# Minibinder variants against General stress protein 26

The target is General stress protein 26 from Bacillales.

Target sequence: MSQQDLKSQVMKIISDHKIGVLSTVENNKPHSRYMTFYHEDLTLFTPTKMDTEKTEEIKKNPYVSVLLGYEEKGQSDAYVEVFGSSSINDSQDLKMKYWDEAFNQWFQGPEDPNYVFLQIQPETVRLLNLNGEKPQELNL

Starting binder: GAAEGIALIAELAGQVVDLVRSSPDKGEPLEARTKKYAMRVYAENRERLLTIEEGFDPIAIFYFLLRDAERLLAQ

Backbone model:
Amino acid sequence: MSQQDLKSQVMKIISDHKIGVLSTVENNKPHSRYMTFYHEDLTLFTPTKMDTEKTEEIKKNPYVSVLLGYEEKGQSDAYVEVFGSSSINDSQDLKMKYWDEAFNQWFQGPEDPNYVFLQIQPETVRLLNLNGEKPQELNL
Amino acid sequence: GAAEGIALIAELAGQVVDLVRSSPDKGEPLEARTKKYAMRVYAENRERLLTIEEGFDPIAIFYFLLRDAERLLAQ
């Protein structure tokens, strides 16, 4: 598969799957949980509450992985692995861009200081299980 | 546990579907109506849903609920 075709498939999977697994490291041990993801190109953003366990973990070790896709739909389910570095992004532009009225359940509006994003800058991106083929790495 | 949490999300997704199907919201798209009722069901069951803390961010729990309801409505 060409790199252009590979990127198109990766972007499709990222766009089609809002929910994924975020894995973080604490004391050389992995911790994983389902999170909600947004993206701009291959950069991932996940809304979170400031001062949670996960926000403290990334301050100590910023490296994370994300899995998106594989929904067991009765056909080959391709999925994407993103490995990269995370940081806290509390820019008002980002918070306003992705604000959702459902977020009133957890935050007091888009200006709530506890409403932040984990930004994940990709370092390695792989497409997996496309028709049972070996992993394919996207050139960044 | 995770099995109990998945069963709860499935139960509540059924309630969202019931609300969508029983409510005459003319002029509002199905997607918006489904999300509105998912938000209501989530709020009414917040305490129960927050017990599913293991392996789920609270926002992800809501989007699992919404996704399950949308999938049931598409059947």
């Amino acid at each position: 598969m060409s790199q252009q075709d590979l990127k198109s498939q990766v972007m499709k999977i990222i766009s089609d799957h809002k929910i994924g697994v975020l894995s973080t490291v604490e004391n050389n041990k992995p911790h994983s949980r389902y999170m909600t993801f947004y993206h701009e190109d291959l950069t991932l953003f996940t809304p979170t509450k400031m001062d949670t366990e996960k926000t403290e973990e990334i301050k100590k070790n910023p490296y994370v992985s994300v899995l998106l896709g594989y929904e067991e739909k009765g056909q080959s389910d391709a999925y994407v692995e993103v490995f990269g570095s995370s940081s806290i992004n509390d820019s008002q532009d980002l918070k306003m861009k992705y604000w959702d009225e459902a977020f009133n359940q957890w935050f007091q509006g888009p200006e709530d200081p506890n409403y932040v994003f984990l930004q994940i800058q990709p370092e390695t991106v792989r497409l997996l299980n496309l028709n049972g083929e070996k992993p394919q790495e996207l050139n960044l | 546990g995770a099995a109990e949490g998945i069963a709860l999300i499935a139960e509540l997704a059924g309630q969202v579907v019931d609300l969508v199907r029983s409510s005459p919201d003319k002029g509002e798209p199905l997607e918006a109506r489904t999300k509105k009722y998912a938000m209501r069901v989530y709020a009414e069951n917040r305490e129960r849903l927050l017990t599913i803390e293991e392996g789920f961010d609270p926002i992800a729990i809501f989007y699992f609920l919404l996704r399950d309801a949308e999938r049931l409505l598409a059947q």

All structures here, and all effects on binding, are computed predictions rather than measurements.

## Round 1: A2V/I6F

The double mutation A2V/I6F, in the binder's first helix, is predicted to improve binding. Neither A2 nor I6 has a lasting contact with the target, and V2 has none either, but F6 rests against target Y34. Elsewhere, binder I59 gains a contact with target T36. The new aromatic pairing is the likelier source of the gain, though this round alone cannot separate the mutations. Both are carried forward into the working design.

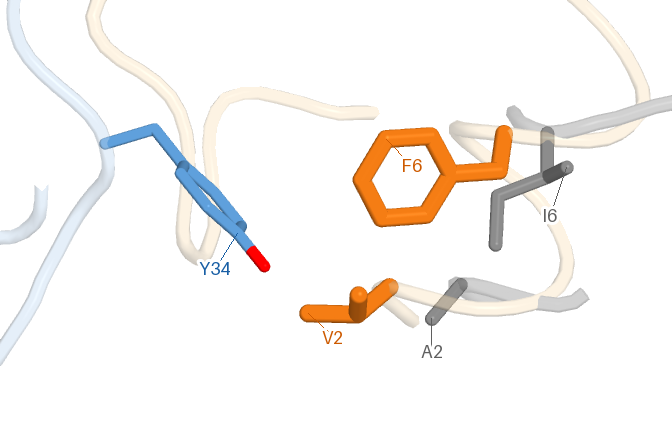
A2V/I6F and target Y34, with old side chains in gray, new ones in orange and the target residue in blue. Dashes in these pictures mark polar contacts in a single prediction; the text counts only contacts that most of the models share.

## Round 2: I59T

I59T, in helix 3, is predicted to be harmless. The isoleucine sits among target T36, P47, F103, W106 and F107. Threonine keeps F103 and W106, lets go of P47 and F107, and forms a hydrogen bond to T36, while binder Y63 picks up target F103. These additions may offset the lost nonpolar contact. With no net gain, the working design keeps I59.

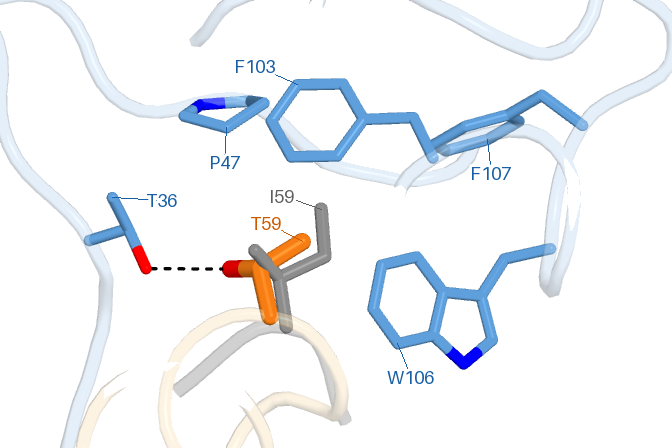
I59T among target T36, P47, F103, W106 and F107.

## Round 3: Y63D

With Y63D, also in helix 3, the modelled interface improves. The tyrosine lies against target K18, I19 and T36. The much shorter aspartate still touches I19 and now hydrogen-bonds to T36, while binder I59 loses its own contact with that threonine. A carboxylate is a good acceptor for a hydroxyl group, and this bond appears to be worth more than the ring's broader coverage. D63 joins the working design.

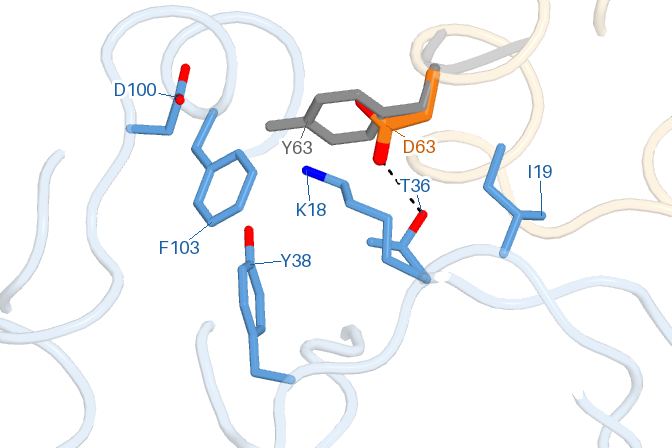
Y63D with target K18, I19, T36, Y38, D100 and F103.

## Round 4: R67P

R67P leaves predicted binding about the same. This helix 3 arginine only grazes target Y70, and proline makes no persistent contact; binder I59 meanwhile regains target T36. There seems to be little at this position to lose. Proline generally strains a helix, although no such cost shows in this outcome. The mutation is not kept.

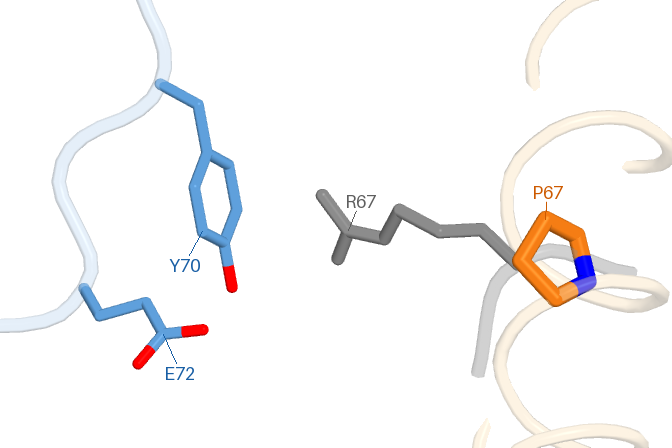
R67P near target Y70 and E72.

## Round 5: R67K

At the same position, R67K is predicted to be neutral. Lysine exchanges the arginine's faint contact with target Y70 for a salt bridge to target E71. Charge pairs at the edge of an interface compete with water, which may be why this one brings no clear benefit. The working design retains R67.

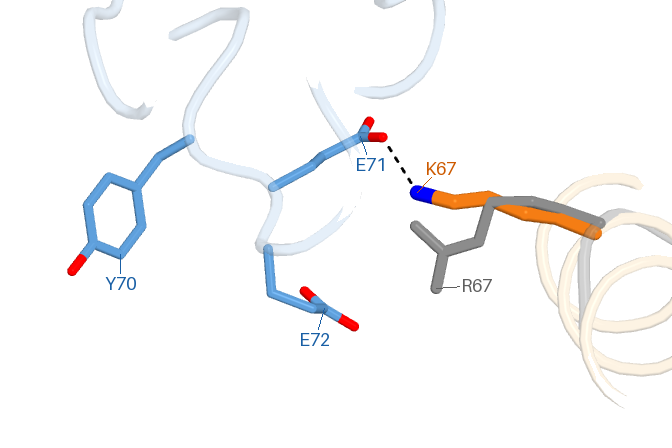
R67K near target Y70, E71 and E72.

## Round 6: D63V

D63V is predicted to impair binding. Valine preserves the contact with target I19, but its side chain cannot hydrogen-bond to target T36. Both the large tyrosine and the small valine lack that bond and trail aspartate, which suggests that binder position 63 benefits from the polar interaction and not simply from being small. D63 stays.

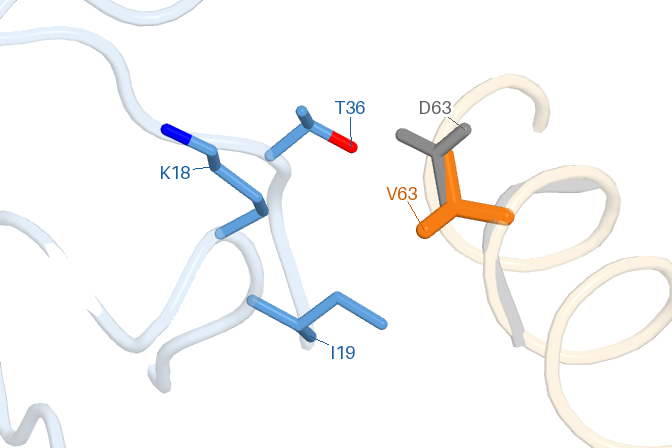
D63V beside target K18, I19 and T36.

## Round 7: M39R

The helix 2 mutation M39R has little effect on predicted binding. Methionine leans on E101 and A102 in a target helix. Arginine does the same, extends to target Q105, and engages E101 through both a salt bridge and a hydrogen bond to its backbone. Binder I59 also regains target T36. The cost of ordering and desolvating a long charged side chain may cancel these additions, and M39 remains.

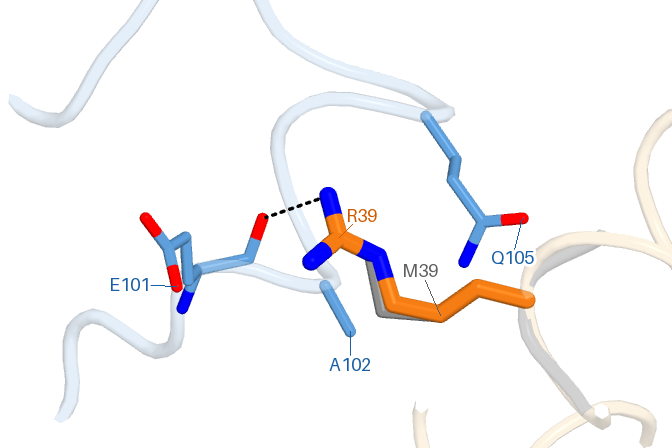
M39R against target E101, A102 and Q105.

## Round 8: P58M

P58M, at the start of helix 3, is predicted to be neither helpful nor harmful. Proline touches target W106, and the longer methionine reaches target K49 and F107 as well. Proline is well suited to the first turn of a helix, so the added contact may be balanced by lost rigidity. The working design is unchanged.

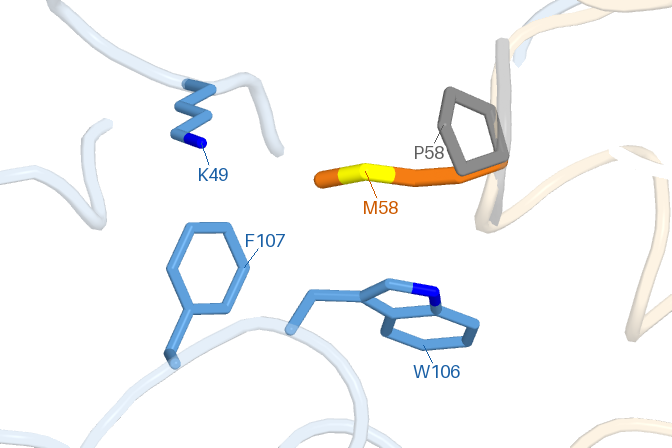
P58M with target K49, W106 and F107.

## Round 9: I59A/F64R

Together, the helix 3 mutations I59A/F64R are predicted to destabilize the complex severely. Alanine at 59 loses target P47 and F103, retaining W106 and making a backbone hydrogen bond to T36. Arginine at 64 gives up the phenylalanine's contacts with target I19 and Y34 for a salt bridge to target E72. Binder D63 also settles against target T36.

The new interactions probably cannot replace the hydrophobic contact removed from both patches, but the share of each mutation is unknown. Neither is kept.

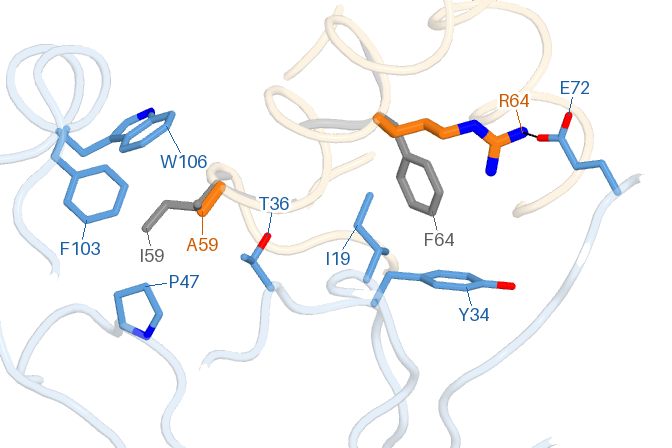
I59A/F64R with target I19, Y34, T36, P47, E72, F103 and W106.

## Round 10: E54N

The modelled interface is essentially unaffected by E54N, near the end of helix 2. Glutamate only brushes S32 and R33 on a target strand, and asparagine brushes S32 alone. Such marginal contact suggests that the negative charge contributes little here. E54 stays in the working design.

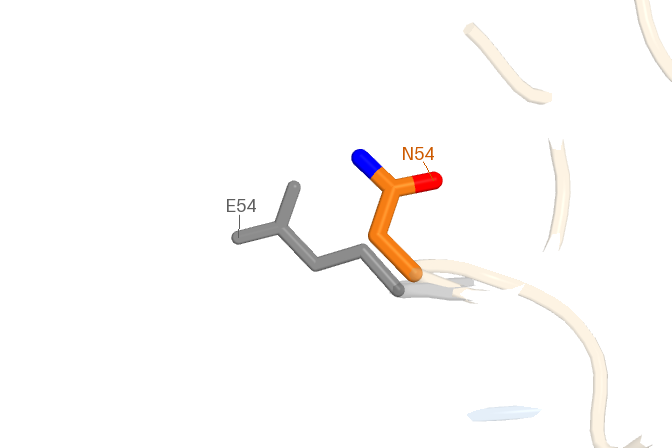
E54N on the binder, with no target residue near enough to be drawn.

## Round 11: F6V

The F6V variant is predicted to bind worse. Phenylalanine reaches from helix 1 to target Y34, whereas the shorter valine has no stable contact with the target. Because binder V2 is present on both sides of this comparison, the result supports F6 as the useful part of round 1. F6 is retained.

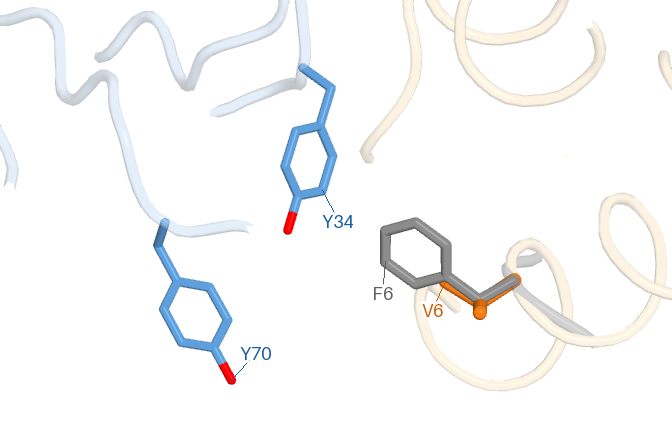
F6V near target Y34 and Y70.

## Round 12: R71K

R71K, toward the end of helix 3, is predicted to be harmless. Arginine makes only glancing contact with E71 and E72 in a target loop, and lysine makes none that persists. The positive charge is conserved and the lost contact is slight, which plausibly explains the tolerance. The working design keeps its arginine.

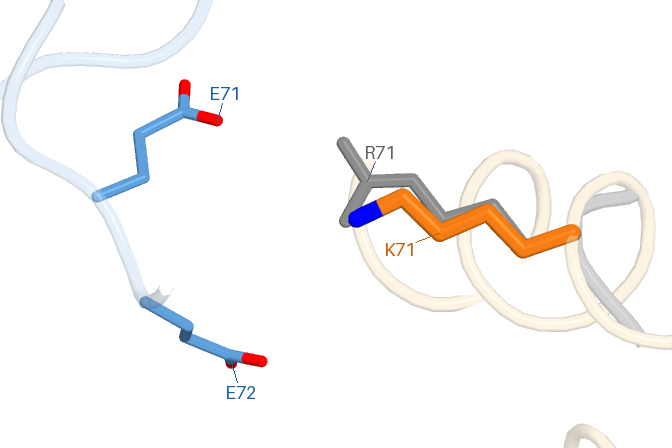
Binder R71K near target E71 and E72.

## Round 13: R46L/D57N

With R46L/D57N, the modelled interface deteriorates. In helix 2, R46 hydrogen-bonds to the backbone of target Q105, while leucine loses touch with the target. In the loop before helix 3, N57 preserves the aspartate's main-chain hydrogen bond with target Y34 and its contact with target M35.

The lost bond to Q105 is the visible difference. However, D57N also removes a charge near target K54, which pairs with D57 in the starting model, so either mutation could be responsible. Both are dropped.

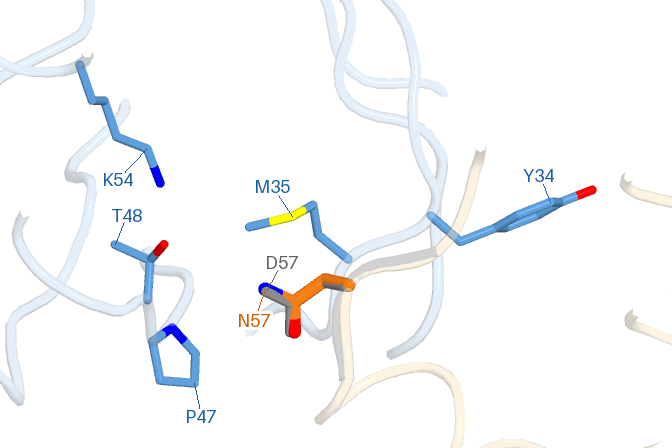
D57N with target Y34, M35, P47, T48 and K54.

## Round 14: F56H

The loop mutation F56H is predicted to be harmful. Phenylalanine lies against target Y34, whereas histidine leaves it and merely skims target R33. The main-chain hydrogen bond between binder G55 and target Y34 disappears too. The larger, less polar ring therefore seems both to cover the tyrosine and to hold the neighbouring backbone against the target strand. F56 stays.

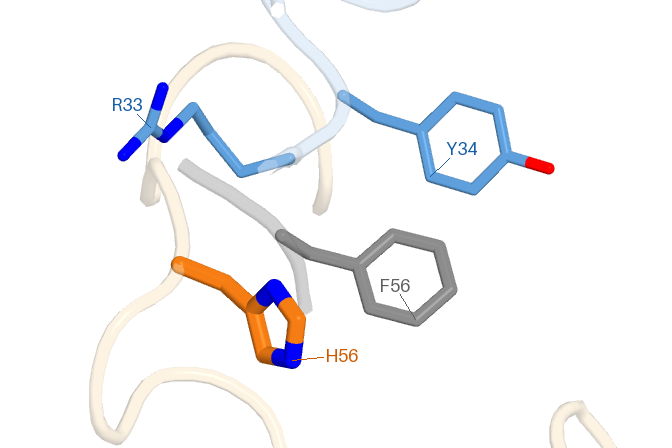
F56H beside target R33 and Y34.

## Round 15: F6D

F6D, in helix 1, is predicted to impair binding. Like valine, aspartate fails to maintain the contact with target Y34. That a nonpolar and a charged replacement both fall short points to the missing ring and its reach as the common cause. The working design again keeps F6.

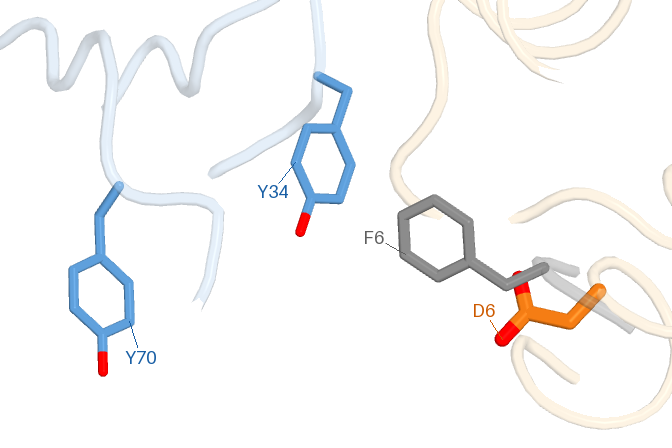
F6D near target Y34 and Y70.

## Round 16: D57I

The binder carrying D57I is predicted to bind far worse. Isoleucine retains both the main-chain hydrogen bond with target Y34 and the contact with target M35, so these contacts do not explain the drop. Aspartate just ahead of a helix often caps it, and here it could also attract target K54. Isoleucine can do neither, though this explanation is only an inference. D57 is retained.

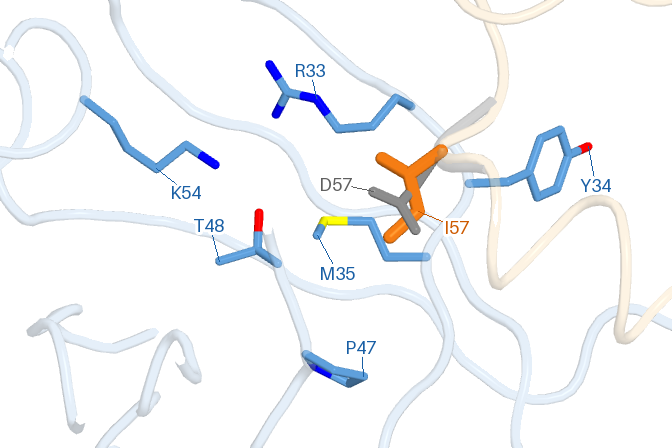
D57I with target R33, Y34, M35, P47, T48 and K54.

## Round 17: G55D

G55D, at the end of helix 2, is predicted to stabilize the complex. Glycine and aspartate make the same main-chain hydrogen bond with target Y34, and no new contact accounts for the gain. Aspartate may restrict a flexible stretch of backbone, or its charge may complement nearby target R33. D55 enters the working design.

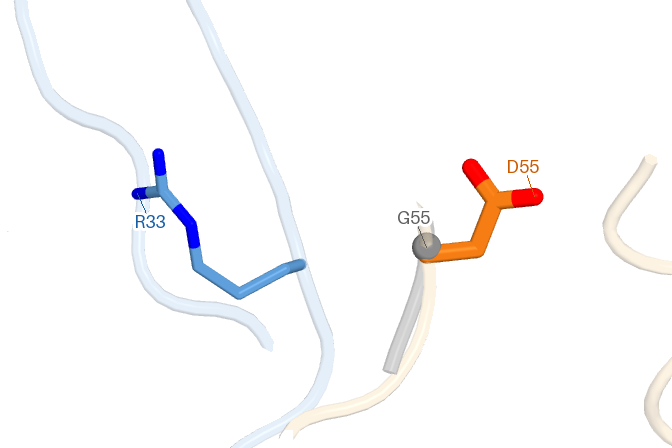
G55D beside target R33.

## Round 18: I59Y

The modelled interface deteriorates sharply with I59Y. Isoleucine fits among target T36, P47, F103 and W106; tyrosine loses T36, keeps the others and adds F107. Since threonine is tolerated here, the site appears to suit a compact, beta-branched side chain, and a bulky ring may keep helix 3 from seating properly. The mutation is not kept.

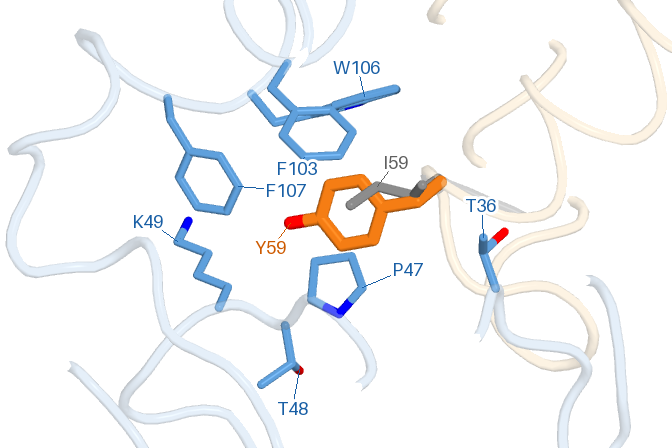
I59Y among target T36, P47, T48, K49, F103, W106 and F107.

## The design with A2V/I6F/G55D/Y63D

The best design overall is the working design from round 17, which carries A2V/I6F/G55D/Y63D. It is predicted to bind far better than the starting binder, and its interface is modelled with confidence.

Final binder: GVAEGFALIAELAGQVVDLVRSSPDKGEPLEARTKKYAMRVYAENRERLLTIEEDFDPIAIFDFLLRDAERLLAQ

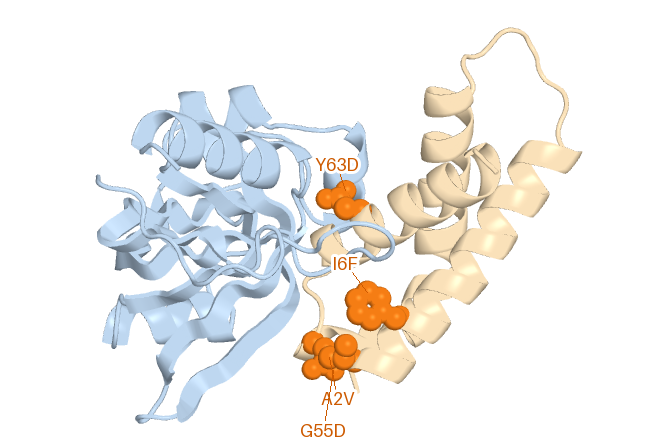
The whole final complex, with the target in pale blue, the binder in pale orange and the side chains that differ from the start as orange spheres.

## What this target wants from a binder

The predictions favor a binder that surrounds target Y34 with nonpolar side chains and pairs with its backbone. Binder F6, F56, A60 and F64 supply the cover, and single mutations support phenylalanine at both 6 and 56. Binder positions 55 and 57 supply the main-chain hydrogen bonds. Aspartate is the preferred residue among those tried at each, and D57 also forms a salt bridge with target K54 in the final model.

A second patch centres on target W106, which meets binder Y42, P58, I59 and F62. Position 59 is best kept compact and branched, as isoleucine or threonine, while 58 also accepts methionine. Y42 and F62 are never varied, so their importance rests on contacts alone. Between the patches, binder position 63 favors a short hydrogen-bond acceptor facing target T36.

The predictions argue against short side chains at binder position 6, histidine at 56, isoleucine at 57, tyrosine at 59, and valine or tyrosine at 63, as well as the combinations I59A/F64R and R46L/D57N. Binder positions 39, 54, 67 and 71 tolerate the mutations tried, but new salt bridges from 39 or 67 bring no clear predicted gain. The models favor securing the aromatic contacts, the backbone pairing and the hydrogen bond to target T36 first.